# Designing a minibinder for an Amygdaloideae HMA domain-containing protein

Target sequence: MQQKIVIKVQLTSENCRTKALKIAAEAKGVSNVCIDVEKAEVEVIGVGVDAVSLAKSLEKQLGFASIVSVGEVKKTRGARASHSNSMDIKLYSLSTL

Starting binder sequence: NVSKEEIREQSIIFAVRAQDLLVKFLGKKPISFPVNPDKEEAEKILKNVKIFKKIYKKMKKSGKVSKKELDRFKSTLDRFEKLLKEYIKQLSN

Structure prediction before any mutation:
């Protein structure tokens, strides 16, 4: 069962953004990560991810982290295909230029 | 051999630098990637990197991005492309 965890963090510098992604990508159970500098958010997708431990690790290294949401990837008719494409769609949206 | 750690580290560097340029040139967009890509995922990432090389050329012609930023991004693109090609070849064996 996949989880989606969104954490608000400080992403003001390239170093902060790199640290945030490294911590998120190395967290146990994470399969996908997303960074959104505009929202100052890191999102992880994974199985058995400890959202509290992840947020504490981010807070320790970045000075601030707050859990915005923790949820399961919802399954509706056809929803699985759209979810599996979320990472590729974000990278692919750059290709429309 | 390209390790999963190497591909993950370069994915992070690419995502950070690509988002910086997206903010400056195209508006802000979130960027996501798989932490341990399989072959199909790596091939899609490689396709996107090649498209970013086309975007790099447009940015260079536009004059809206500094030479320093363009050179840094080009180096990132070239390194990631080379690494992805090696990784995909490794996964094909």
């Amino acid at each position: 069962m996949q989880q989606k965890i969104v954490i608000k963090v400080q992403l003001t510098s390239e170093n902060c953004r790199t640290k945030a992604l490294k911590i998120a990508a190395e967290a146990k159970g994470v399969s996908n990560v997303c960074i959104d500098v505009e929202k100052a958010e890191v999102e992880v997708i994974g199985v058995g991810v400890d959202a509290v431990s992840l947020a504490k690790s981010l807070e320790k290294q970045l000075g601030f982290a707050s859990i915005v949401s923790v949820g399961e990837v919802k399954k509706t008719r056809g929803a699985r295909a759209s979810h599996s494409n979320s990472m590729d769609i974000k990278l692919y949206s750059l290709s429309t230029l | 051999n390209v390790s999963k750690e190497e591909i993950r580290e370069q994915s992070i560097i690419f995502a950070v630098r690509a988002q910086d340029l997206l903010v400056k040139f195209l508006g802000k967009k979130p960027i996501s990637f798989p932490v341990n890509p399989d072959k199909e995922e790596a091939e899609k990432i490689l396709k996107n990197v090649k498209i970013f090389k086309k975007i790099y050329k447009k940015m260079k012609k536009s004059g809206k991005v500094s030479k320093k930023e363009l050179d840094r991004f080009k180096s990132t693109l070239d390194r990631f492309e080379k690494l992805l090609k090696e990784y995909i070849k490794q996964l094909s064996n």

All structures and outcomes here are computed predictions, and no binding has been measured.

## The binder's helices and strand

The first mutant combines K28S, K44F, K58E and R72E, and its predicted binding is impaired. Binder R72 in helix 3 had formed a salt bridge with target E14, and K58 in helix 2 a hydrogen bond to the target's L97 backbone. Both vanish with glutamate, and the binder repositions. Loop residue 28 still meets target E38, while position 44 stays uninvolved. The charge reversals are plausible causes, though neither is tested alone.

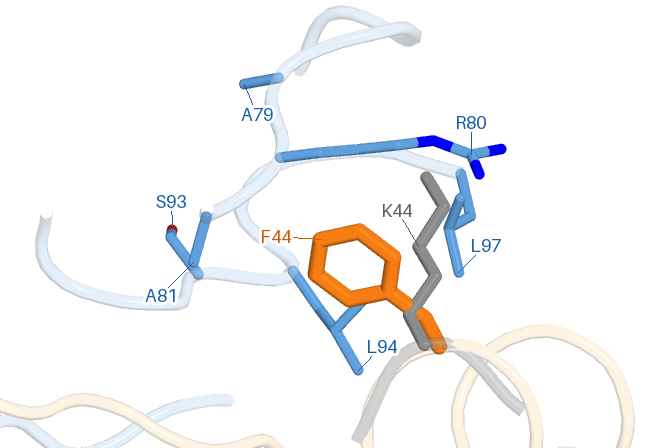
K44F near target R80, L94 and L97, with the old binder overlaid on the new pose, the old side chain gray, the new one orange and target residues blue. Throughout, dashed lines are the polar contacts of just the one model drawn; the discussion ignores those that don't recur across predictions.

Predicted binding after P34D is far worse than that of the starting design. This proline in the binder's strand had rested against target M87. Aspartate hydrogen-bonds to target N32 instead, but the binder moves, and its Q19 and V35 lose contacts with target V37 and V33, respectively. Proline restricts the backbone, and that rigidity may be worth more than a new hydrogen bond.

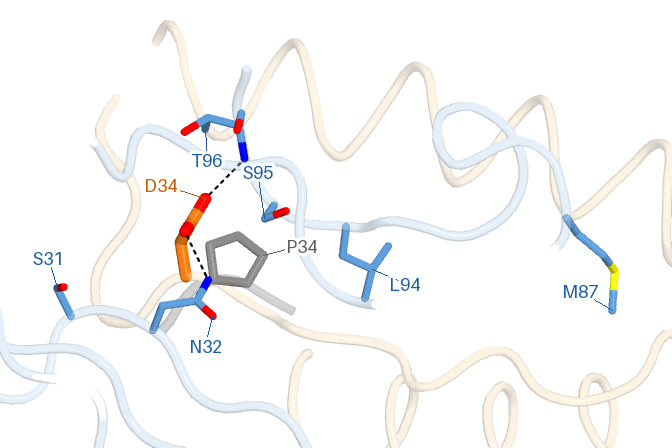
P34D with target S31, N32 and M87.

With F14L, the binder is expected to bind more strongly. Neither side chain at this helix 1 position keeps in contact with the target. Elsewhere, binder V23 reaches target E38, and binder R17 loses its salt bridge to target E14. These changes do not clearly explain the gain, which may be indirect. This mutant becomes the best design so far.

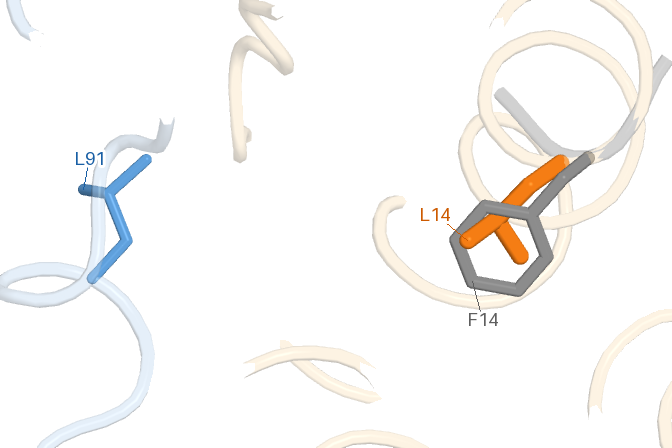
F14L with target L91.

## The paired strands and their flanks

In the mutant with P30K, S32E, F33R and K54E, the modelled bond with the target is much weaker than in the best design so far. Binder F33, on the strand, had lain against target L21 and V33. Arginine keeps the backbone pairing with V33 but loses L21, and a charged group probably suits this hydrophobic patch poorly. Binder K30 gains a salt bridge to target E43 and E32 a hydrogen bond to target N32, yet these do not rescue the displaced binder. Position 54 stays clear of the target.

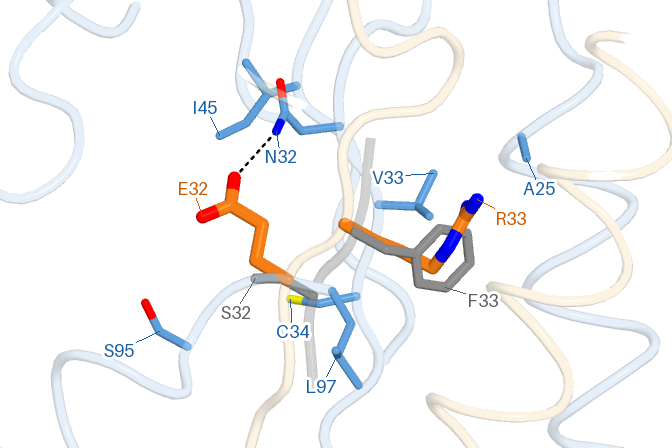
S32E and F33R with target N32, V33 and C34.

Carrying R8P, E41L, I45E and K54I, the binder is predicted to be far weaker, and no reliable placement on the target emerges. Binder R8 had rested on target A25, and I45 in helix 2 on target M87, while E41 and K54 offered little or no contact. Proline can disrupt helix 1, and glutamate puts charge at a hydrophobic contact, so either could contribute.

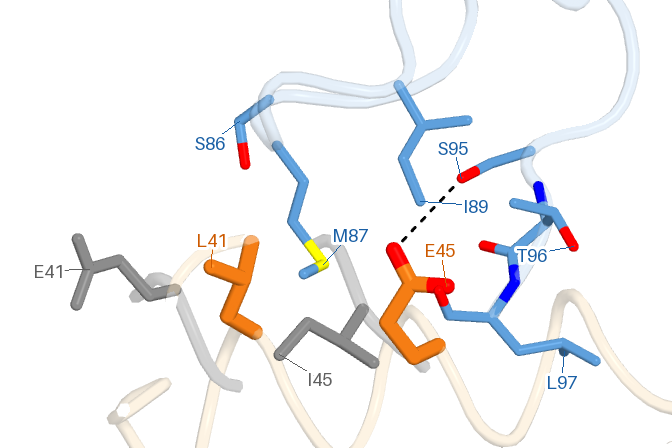
I45E and E41L with target S86, M87 and I89.

For the mutant with D20K, P30R, I31W and F33L, computed binding is severely impaired. Binder D20 in helix 1 had formed a salt bridge with target R17, which lysine cannot do. Leucine at 33, like arginine earlier, loses target L21, suggesting that hydrophobicity without the ring's reach is insufficient. Binder W31 keeps the backbone bond to target I35 and R30 gains a salt bridge to target E43, but the binder settles differently. No single mutation can be blamed.

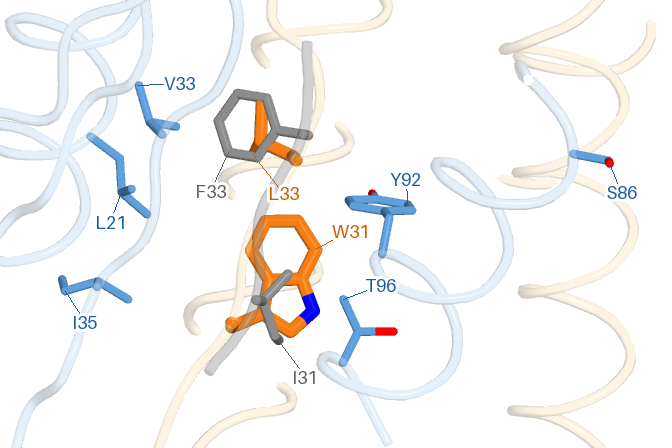
F33L and I31W with target L21, V33 and I35.

Predicted binding after R8L, S32G, N48D and F52Y is better than that of the best design so far. Leucine keeps the contact with target A25, a small nonpolar residue that should suit it. Glycine gives up serine's hydrogen bond to the target's N85 backbone and only brushes target V33, C34 and Y92. In helix 2, position 48 loses target I89, and position 52 trades target Y92 for a faint contact with L94. The thinner contacts do not explain the gain, but all four mutations carry forward in the new best design so far.

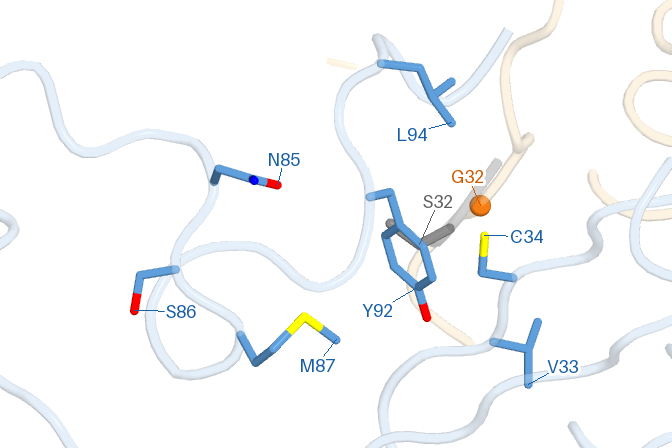
S32G with target V33, C34, N85 and Y92.

## The faces of helices 1 and 2

With V16L, D20E, L22V and D48N, the binder is expected to bind about as strongly. Leucine at 16 keeps target R17 but exchanges E14 and T18 for L21 and I35. Glutamate at 20 loses the salt bridge to target R17 and sits near the like-charged target E14. Binder N48 hydrogen-bonds to the target's M87 backbone, while position 22 stays out of contact. Gains and losses may cancel as the binder readjusts, and these mutations are not kept.

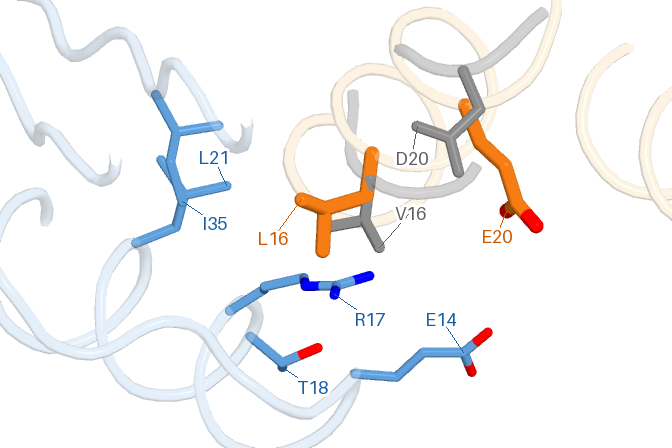
V16L and D20E with target E14, R17, T18, L21 and I35, the old binder overlaid on the new pose.

In the mutant with L8K, D48Y, Y52L and S92N, the predicted bond with the target is far weaker. Binder K8 still meets target A25, Y48 grazes target I89, and L52 loses the faint contact with target L94. Binder position 92 in helix 3 remains uninvolved. Restoring charge beside A25 may hurt, but such modest contact changes leave the large drop unexplained.

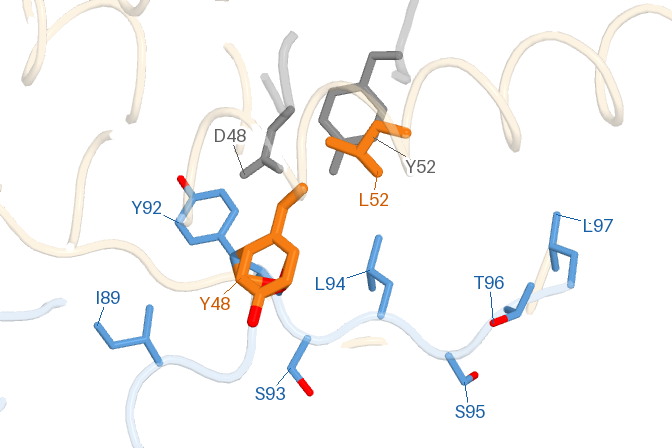
D48Y and Y52L with target I89, Y92 and L94.

## The strand, its loop and the supporting helices

Carrying G32S, the binder is predicted to be weaker than the best design so far. Where glycine made only light contacts, serine lies against target C34, hydrogen-bonds to the target's V33 backbone and makes a backbone bond with target D88. This reversal isolates glycine as helpful despite its sparser contacts, perhaps because having no side chain lets the strand settle more comfortably.

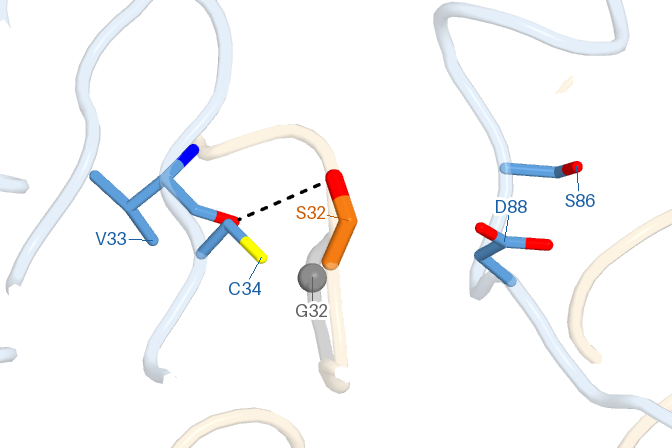
G32S with target V33, C34 and D88, the old binder overlaid on the new pose.

For the K28S mutant, predicted binding is essentially unchanged. This loop lysine had formed a salt bridge with target E38, whereas serine stays against E38 and hydrogen-bonds to its backbone. The charge therefore seems dispensable, which hints that the first mutant suffered from its other mutations, although the background differs. The design retains K28.

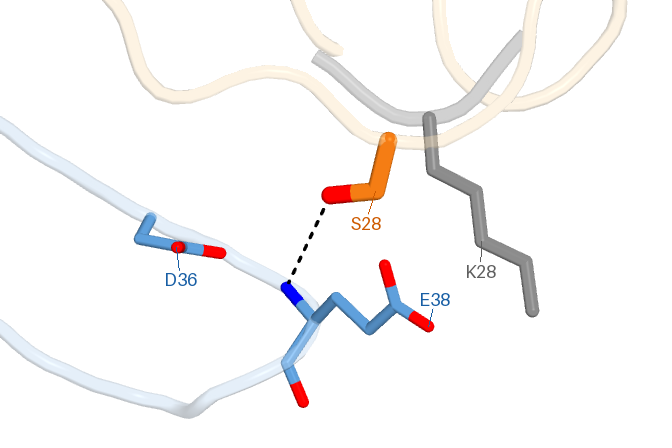
K28S with target D36 and E38.

Computed binding after F80V is worse than that of the best design so far. Neither residue at this helix 3 position engages the target, yet the binder moves, losing the contact of its K28 with target E38 and the backbone bond of its I31 with target I35. The large ring may support the fold that positions the loop and strand.

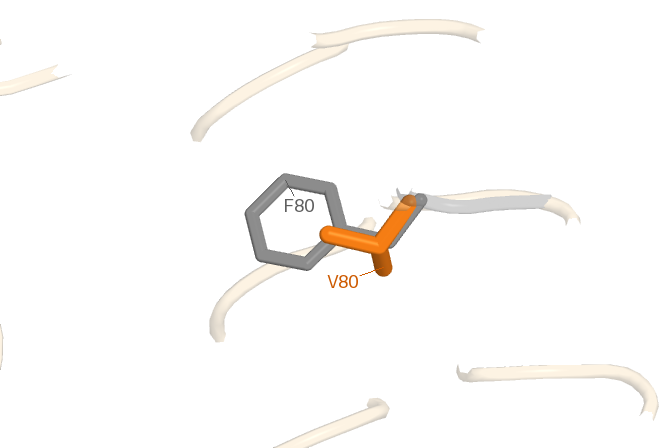
F80V with no target residue close enough to draw, the old binder overlaid on the new pose.

With P34N, D48Y, V49I and Y52L, the binder is expected to bind less strongly. Binder Y48 now lies against target M87, D88 and L91 and hydrogen-bonds to the M87 backbone. Binder N34 and L52 make only glancing contacts, and I49 has no lasting one. The binder repositions and its K28 leaves target E38. As with P34D, losing the proline may matter, but the accompanying mutations prevent a firm conclusion.

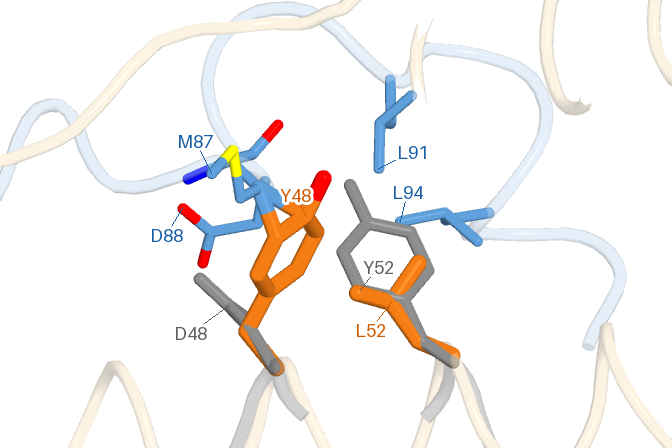
D48Y and Y52L with target M87, D88, L91 and L94, the old binder overlaid on the new pose.

## Helix 1 and the loops around the strand

In the I12M mutant, the modelled bond with the target is weaker. Binder I12 had nestled against T18, L21 and K22 on the target's helix, and methionine keeps L21 and K22 but loses T18. A compact, branched side chain seems to fill this site better than a flexible, unbranched one.

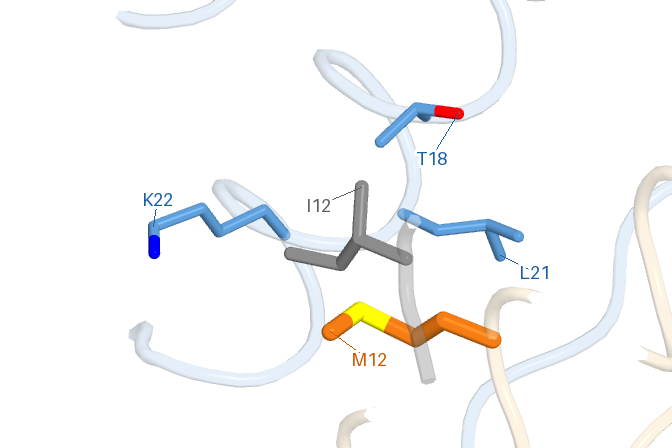
I12M with target T18, L21 and K22.

Carrying L14M, V35A, Y52G and F80L, the binder is predicted to be far weaker, with no dependable binding arrangement. Binder V35, just past the strand, had sat among target A25, V30 and S31, a site alanine would likely underfill. The other three positions had little or no target contact, but glycine at 52 could loosen helix 2, and leucine at 80 again removes the ring. Their separate effects are unknown.

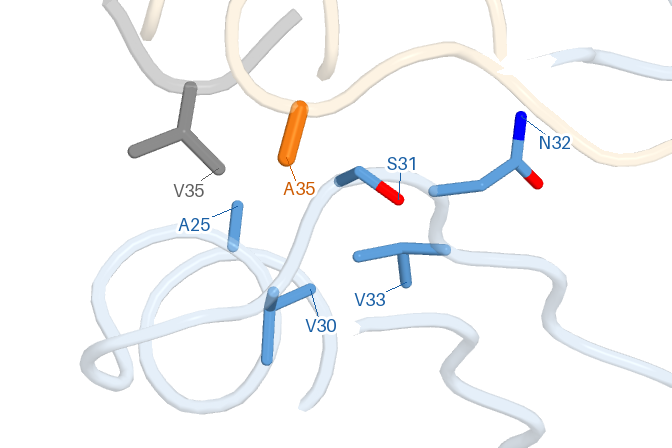
V35A with target A25, V30 and S31.

For the mutant with L8Y, A15L, K28L and D48S, predicted binding is severely impaired, and the binder's placement is again uncertain. Binder L8 and A15 had faced target A25 and L21, so larger side chains could crowd the two helices apart. Leucine at 28 also removes the salt bridge to target E38, while D48 had no stable contact to lose. Without a trustworthy structure, these explanations remain tentative.

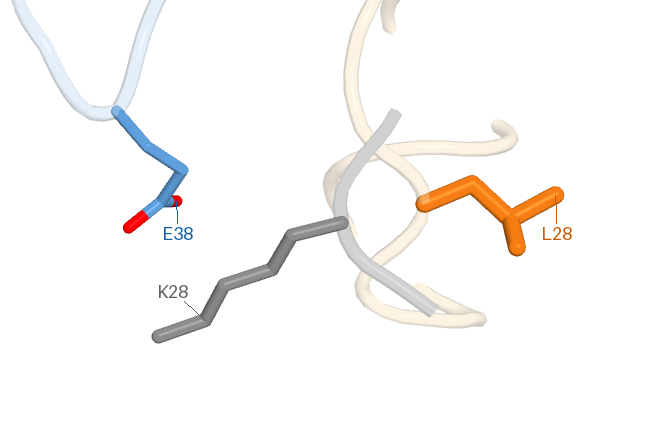
K28L with target E38, the mutant overlaid on the earlier design's pose.

## The whole interface

The best design overall carries R8L, F14L, S32G, N48D and F52Y. It is predicted to bind better than the starting design, with a confidently modelled interface.

Final binder sequence: NVSKEEILEQSIILAVRAQDLLVKFLGKKPIGFPVNPDKEEAEKILKDVKIYKKIYKKMKKSGKVSKKELDRFKSTLDRFEKLLKEYIKQLSN

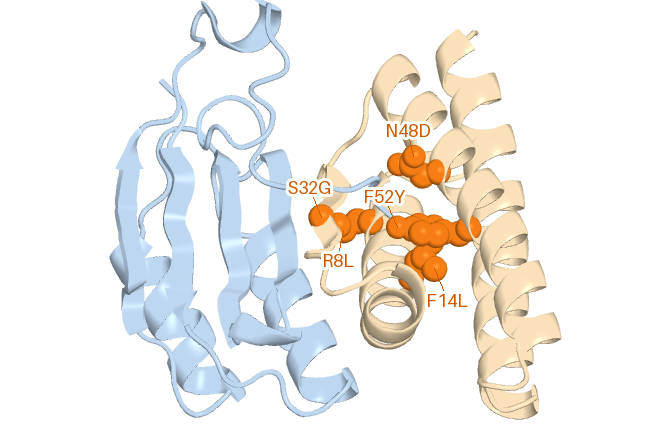
The final complex, with the target pale blue, the binder pale orange and side chains that differ from the start as orange spheres.

The predictions favor a binder that covers the target's helix with nonpolar side chains and pairs with its strand. On helix 1, that means leucine at 8 against target A25, branched isoleucine at 12 against target T18, L21 and K22, and valine at 16 beside target E14, R17 and T18. Binder positions 31, 33 and 35 make backbone bonds to target I35, V33 and S31. Here the favored residues are glycine at 32, phenylalanine at 33 reaching target L21, proline at 34 and valine at 35.

The favored design also pairs binder D20 with target R17 and binder R72 with target E14, though neither is tested alone, while position 28 accepts lysine or serine. Away from the target, the predictions prefer leucine at 14 and phenylalanine at 80. They argue against aspartate at 34, methionine at 12 and shrinking F80 and, less directly, against replacing F33, reversing the paired charges or crowding helix 1. Extra hydrogen bonds and salt bridges do not by themselves improve predicted binding to this target.